Researcher: The target is a WYL domain-containing protein from Tessaracoccus: MDREIYEVQERIFALLMIRLDRLIQRRIPVRNVSPGPVQRTARLQFADGATLLVRSQRSGSSAAVMHAILEGRSVLLEAWQWQDDGLVLTLAVPIRRRMMRHCLILLGADQPD

The starting nanobody, numbered sequentially along its chain, is: QVQLVESGGGLVQAGGSLRLSCAASESLSSIELMGWFRQAPGPEREFVATIFISSGNTYYRNSVKGRFTISRDNAKNTVYLQMNNMKPEDTAVYYCAAVLRPRSPSDIYRWYWGQGTQVTVSS

Predicted structure:
Amino acid sequence: MDREIYEVQERIFALLMIRLDRLIQRRIPVRNVSPGPVQRTARLQFADGATLLVRSQRSGSSAAVMHAILEGRSVLLEAWQWQDDGLVLTLAVPIRRRMMRHCLILLGADQPD
Amino acid sequence: QVQLVESGGGLVQAGGSLRLSCAASESLSSIELMGWFRQAPGPEREFVATIFISSGNTYYRNSVKGRFTISRDNAKNTVYLQMNNMKPEDTAVYYCAAVLRPRSPSDIYRWYWGQGTQVTVSS
């Protein structure tokens, strides 16, 4: 592997892990969800300005997130784990009287500081 | 820069346990995260587990979750990987890795690596 490309990939991975841990540890809520650049993708904008590009495995995930936000309820990133060929996020979404966990595949982070 | 020294590798029977240690040459307070990667014959290094030093949060590869536990001892500047219920597919060279906290705005995040320790699980 080209040393330059390898070093960039390592740095991106470290920055991503650091950002995800901060979102989880500080319980930073999602403030907005918008469509991603391609179908079945979305941008999650967090209260600190961080933006994660995700792919949903279920239809309606973006609508559920927006509904919770409009009700003044918190949508939180709860966990991440490495699974086979990707980074999987668990988002806790309040729906009615229940907390639903939505699994999302992380595609990237759009908002560095 | 930081030096990382792994120890505790060896041969273990399937279903057995092994504990790896990784001693850092710097205080853990200067480290953002530490973790373990492994490399079996063939493809690239595979993420196993990480611990964030400030938050204490831990994250795992799904195939080891529930069997492996990462932990730390700040007084000894050491991170551990407790590996239980081991399987032949866990056989690999295990590398300790760390990412230092940046000391200036021009610092970049990068991984520092140990030299690796062999873990072999026989069936």

Modeller: All structures and binding effects here come from computational prediction, and none is measured.

Researcher: The first trial is Y59V, in the binder's CDR2. Y59 hydrogen-bonds to target D21 and rests against D21, I24 and W80. Does the mutation improve or worsen binding?

Modeller: It greatly worsens predicted binding, and no reliable complex emerges. Valine has neither the hydroxyl nor the long ring, so it probably cannot bridge the target's helix and the strand carrying W80.

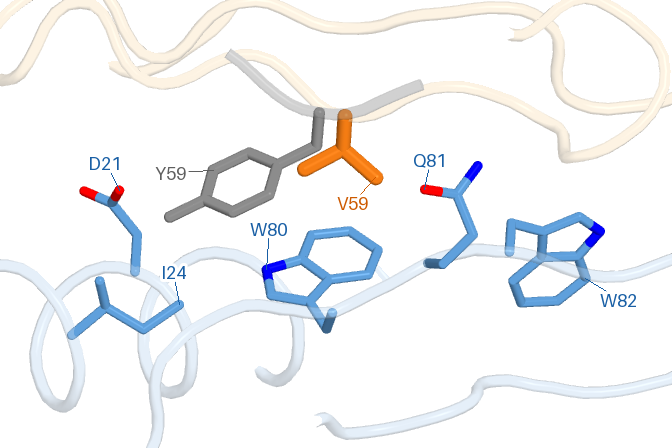
Y59V beside target D21, I24 and W80, with the old side chain gray, the new one orange and target residues blue. The close-ups each come from a single predicted structure, whose polar contacts are dashed; the text goes by what most predictions agree on, which may be fewer bonds.

Researcher: Also in CDR2, F52 lies against target M17, I18 and D21. How does F52L change binding?

Modeller: It erodes predicted binding, leaving the binder's placement uncertain. Leucine is still hydrophobic, so its particular shape may be the problem.

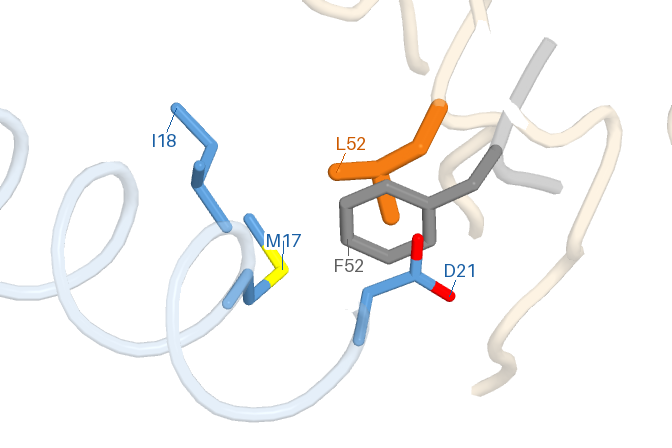
F52L with target M17, I18 and D21.

Researcher: Does F52M, replacing the same ring, reduce binding?

Modeller: No, it increases predicted binding and becomes the working design. Methionine keeps contact with target I18 and D21, though not M17 in this model. Its flexible chain may settle more comfortably against the helix.

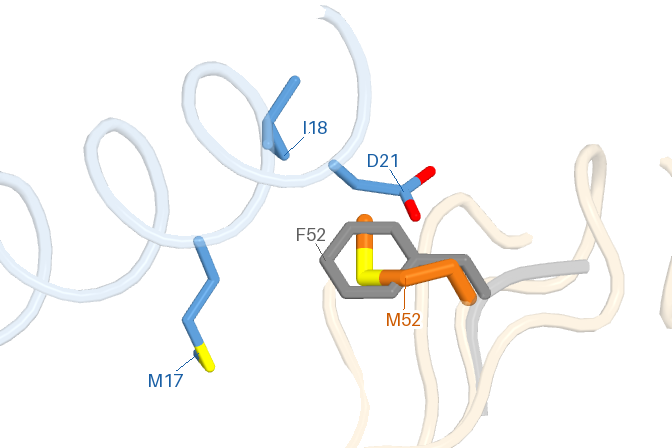
F52M with target M17, I18 and D21.

Researcher: The binder's S55, in CDR2, hydrogen-bonds to target D21 and touches Q25. Is binding diminished with S55G?

Modeller: Yes, predicted binding is diminished. Glycine makes no lasting contact with the target. Losing the hydroxyl that pairs with D21 is the likely cost, and the loop may also loosen.

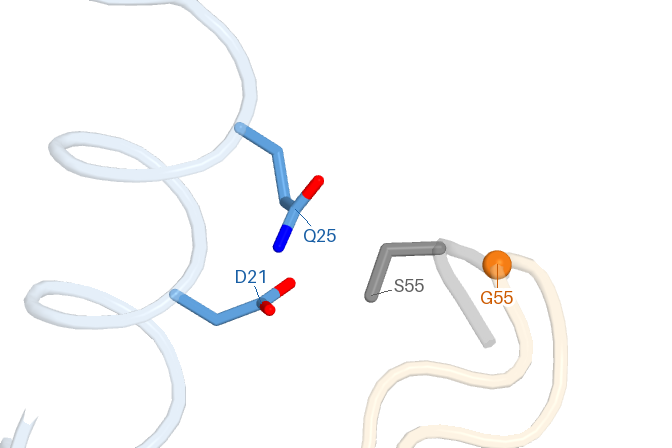
S55G with target D21 and Q25.

Researcher: In CDR3, Y109 covers target L15 and I18. Is Y109A a gain-of-affinity mutation?

Modeller: No, predicted affinity falls sharply, with no dependable docking. A lone methyl group is probably too small to cover that hydrophobic patch.

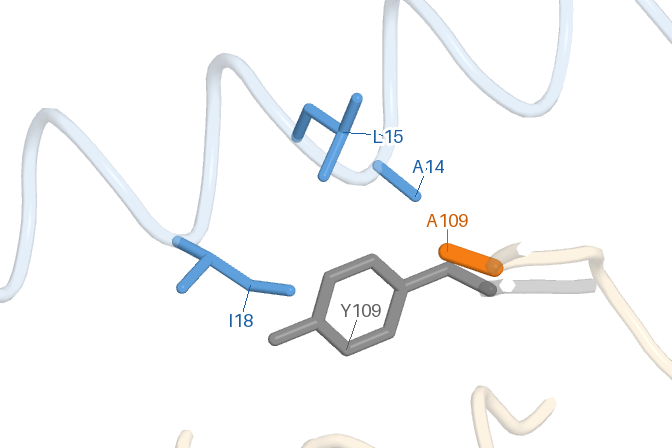
Y109A with target A14, L15 and I18.

Researcher: The next trial pairs Y109W, at that patch, with T50G in CDR2, where threonine touches target M17 and W80. Is the pair favourable or unfavourable?

Modeller: Strongly unfavourable in the prediction, which cannot place the binder with confidence. Glycine could leave a gap, or tryptophan could crowd the helix, but this trial cannot separate the two.

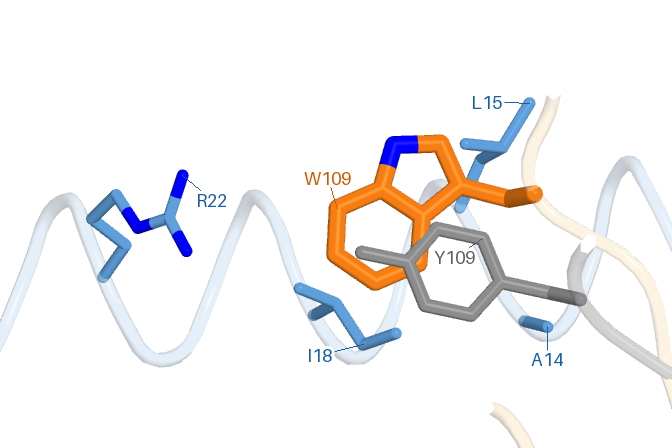
Y109W with target A14, L15, I18 and R22.

Researcher: Back to the serine that meets target D21 and Q25. Does S55R improve or worsen binding?

Modeller: It is predicted to worsen it greatly, and the binding arrangement becomes uncertain. Arginine could in principle pair with D21, but it is long, and target R22 and R26 are nearby. Together with the glycine result, this suggests the site prefers a small hydrogen-bond donor.

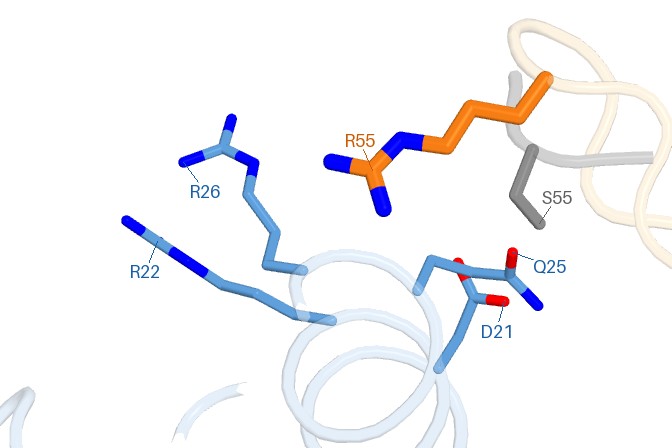
S55R with target D21, R22, Q25 and R26.

Researcher: What does Y59R do, replacing the tyrosine that spans target D21, I24 and W80?

Modeller: It severely erodes predicted binding, giving no trustworthy complex. A positive charge near D21 apparently cannot replace a rigid ring that lies against I24 and W80 while holding a hydroxyl in place.

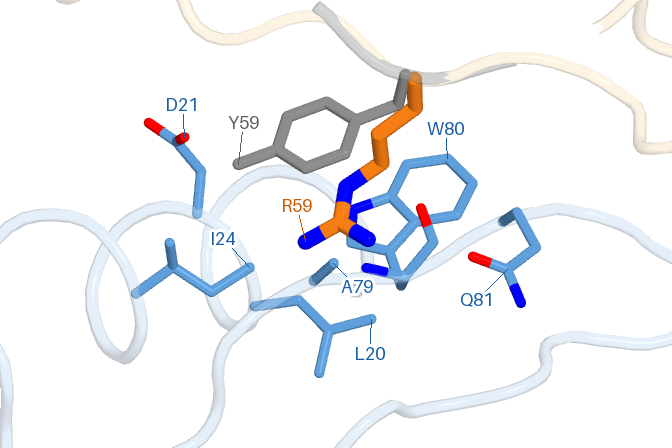
Y59R laid onto the earlier design's pose, with target L20, D21, I24 and W80.

Researcher: Does Y109V, replacing the tyrosine over target L15 and I18, reduce binding?

Modeller: No, predicted binding increases, and this becomes the working design, keeping M52. Valine touches target R11 and L15 and gives up I18, while the binder's I108 loses its packing against R11. Valine may offer enough hydrophobic surface, unlike alanine, while fitting more neatly than tyrosine.

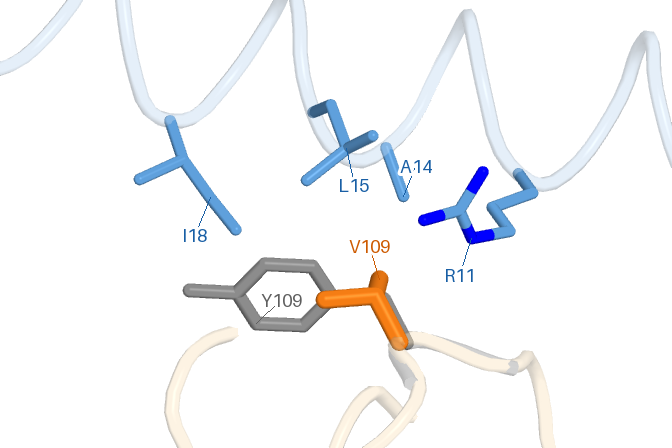
Y109V with target R11, A14, L15 and I18.

Researcher: With that valine against target R11 and L15, is binding diminished by V109R?

Modeller: Yes, heavily, according to the prediction. Arginine reaches target L15 and I18, as tyrosine does, so reaching them is not enough. It probably suffers from bringing a positive charge onto a hydrophobic patch close to target R11.

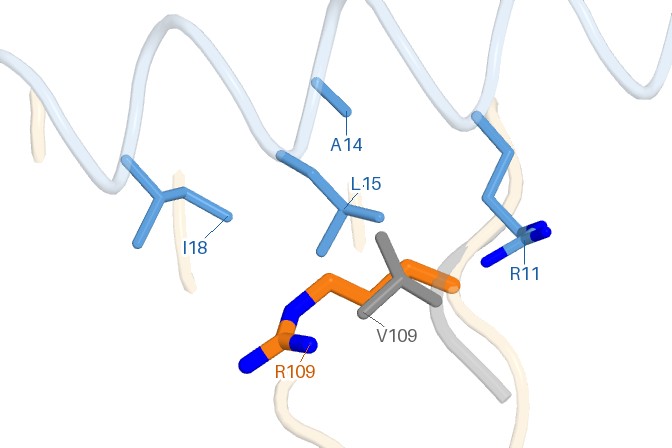
V109R with target R11, A14, L15 and I18.

Researcher: Y59 still contacts target D21, I24 and W80. Does Y59R gain affinity now that the working design carries V109?

Modeller: No, predicted affinity again drops steeply, and the docking is unreliable. The change in CDR3 does not seem to relax the need for tyrosine here.

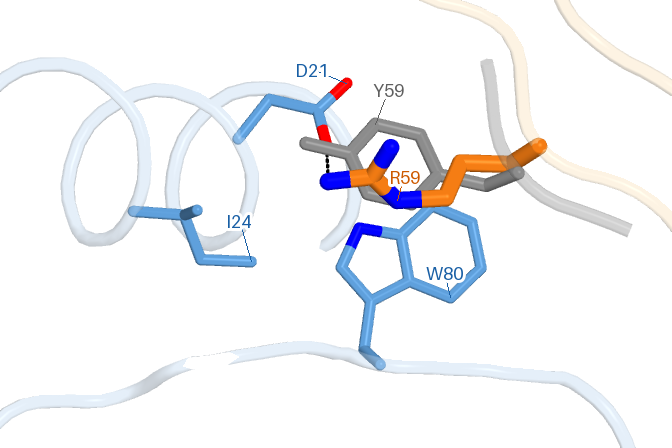
Y59R with target D21, I24 and W80.

Researcher: This trial combines I108R and W111K in CDR3. I108 only grazes target R11. W111 hydrogen-bonds to the backbone of target E10 and lies against E10, A14 and M17. Favourable or unfavourable?

Modeller: Very unfavourable, with no convincing complex predicted. Lysine gives up the broad indole surface, and arginine adds positive charge near target R11. Either or both could be responsible.

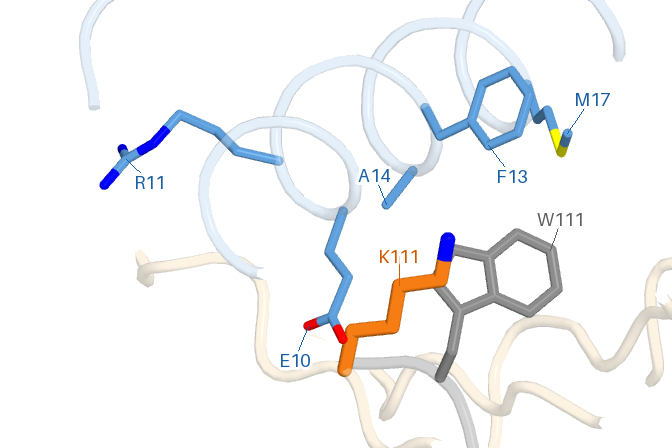
W111K with target E10, R11, F13, A14 and M17.

Researcher: Next come L33A and I108L together. L33, in CDR1, touches target M17 and I18, while I108 still just brushes R11. Do they improve or worsen binding?

Modeller: They improve predicted binding, and both join the working design. A33 makes only faint contact with M17, and L108 has no persistent target contact. New contacts appear elsewhere: binder P43 with target Y6, W111 with F13, and W113 with E10. The nanobody may be settling into a slightly different position, but neither mutation can be credited alone.

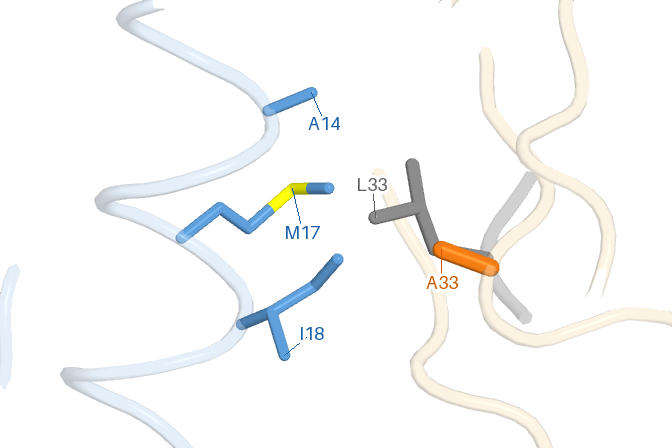
L33A with target A14, M17 and I18.

Researcher: How does Y59S change binding, given the tyrosine's hydrogen bond to target D21 and its contacts with I24 and W80?

Modeller: It erodes predicted binding badly, and the binder finds no well-defined position. Serine keeps a hydroxyl, but is probably too short to reach D21 or cover the hydrophobic residues.

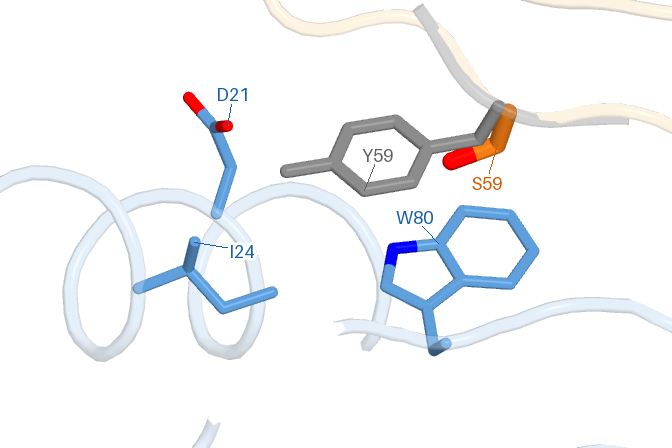
Y59S laid onto the earlier design's pose, with target D21, I24 and W80.

Researcher: In the working design, M52 touches target M17, I18 and D21. Does M52I reduce binding?

Modeller: No, predicted binding holds about level, so methionine stays. Isoleucine retains only the D21 contact. The contacts do not explain why it is tolerated when leucine fares poorly, though the two are tried in different backgrounds.

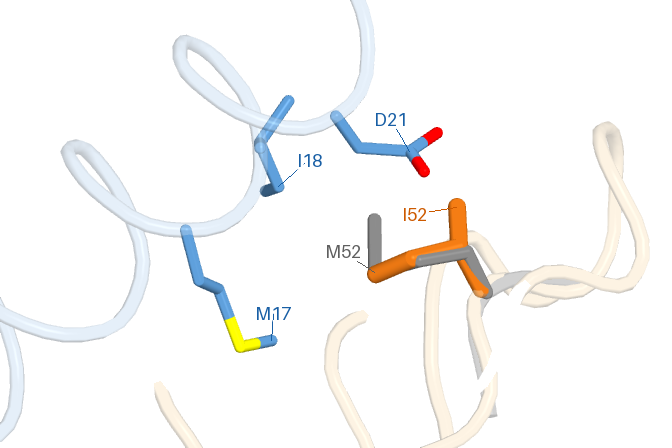
M52I with target M17, I18 and D21.

Researcher: W111 now lies against target E10, F13, A14 and M17, and still hydrogen-bonds to the E10 backbone. Is binding diminished with W111I?

Modeller: Yes, predicted binding is greatly diminished, with no secure placement. This mutation stands alone, so it points to the tryptophan itself. Isoleucine is hydrophobic, but lacks both the indole's breadth and the NH that can donate to a backbone carbonyl.

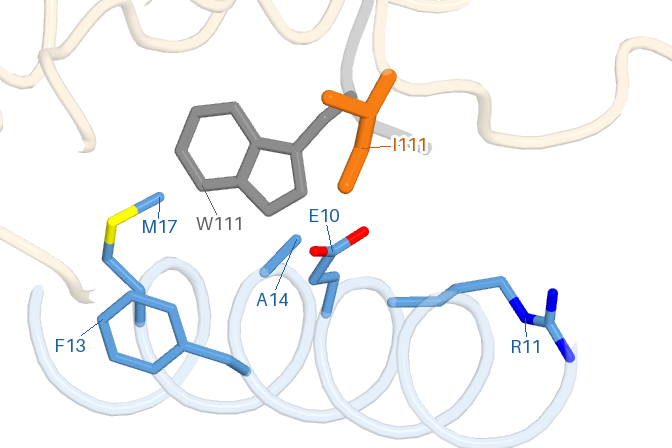
W111I laid onto the earlier design's pose, with target E10, F13, A14 and M17.

Researcher: Take M52R with Y59M. M52 meets target M17, I18 and D21, and Y59 meets D21, I24 and W80. Does the pair gain affinity?

Modeller: No, predicted affinity is much lower, and the model yields no credible complex. Arginine brings charge beside M17 and I18, while methionine lacks the tyrosine's ring and hydroxyl. The other substitutions at 59 suggest that losing tyrosine could suffice, but neither mutation is isolated here.

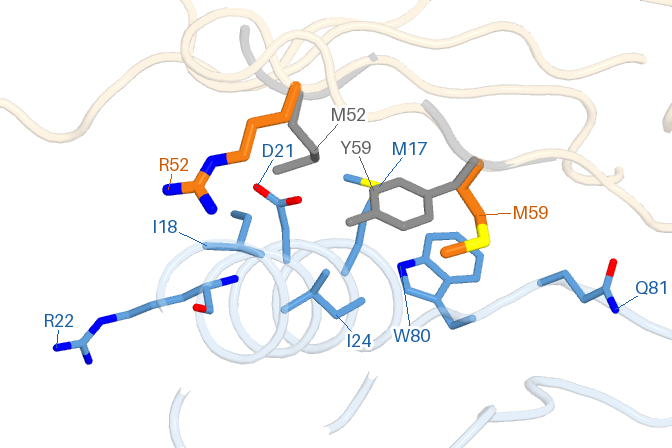
Y59M and M52R laid onto the earlier design's pose, with target M17, I18, D21, I24 and W80.

Researcher: Which design is best overall?

Modeller: The one carrying L33A, F52M, I108L and Y109V. It has a confidently modelled interface and is predicted to bind far better than the start. Its sequence is: QVQLVESGGGLVQAGGSLRLSCAASESLSSIEAMGWFRQAPGPEREFVATIMISSGNTYYRNSVKGRFTISRDNAKNTVYLQMNNMKPEDTAVYYCAAVLRPRSPSDLVRWYWGQGTQVTVSS

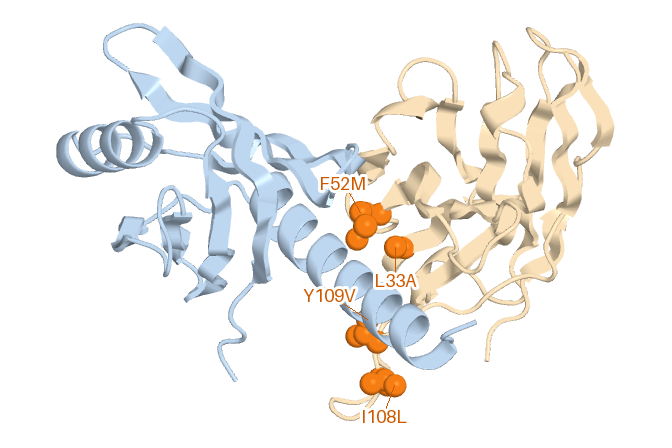
The whole final complex, with the target pale blue, the binder pale orange and side chains that differ from the start as orange spheres.

Researcher: What does this target want from a binder?

Modeller: The predictions favor hydrophobic cover along the target helix from F13 to I18, with hydrogen-bond donors gathered around D21. Binder Y59, S55 and N57 supply those donors. Position 59 favors tyrosine, whose ring also meets target I24 and W80, and 55 favors a small polar side chain. Position 111 favors tryptophan, lying across target E10, F13, A14 and M17 and bonding to the E10 backbone.

The framework contributes too, although it is not varied here. Binder Y60 and N62 form backbone hydrogen bonds with target W82, F47 meets F13, W80 and W82, and F37 meets F13.

The predicted gains come from adjusting hydrophobic fit: methionine at 52, with isoleucine about as good, valine at 109, and A33 with L108 as a pair. The predictions argue against replacing Y59 or W111, using leucine at 52, or trimming down to glycine at 55 or alanine at 109. They also disfavor arginine at 55, 59 and 109, even where the acidic D21 makes it look attractive.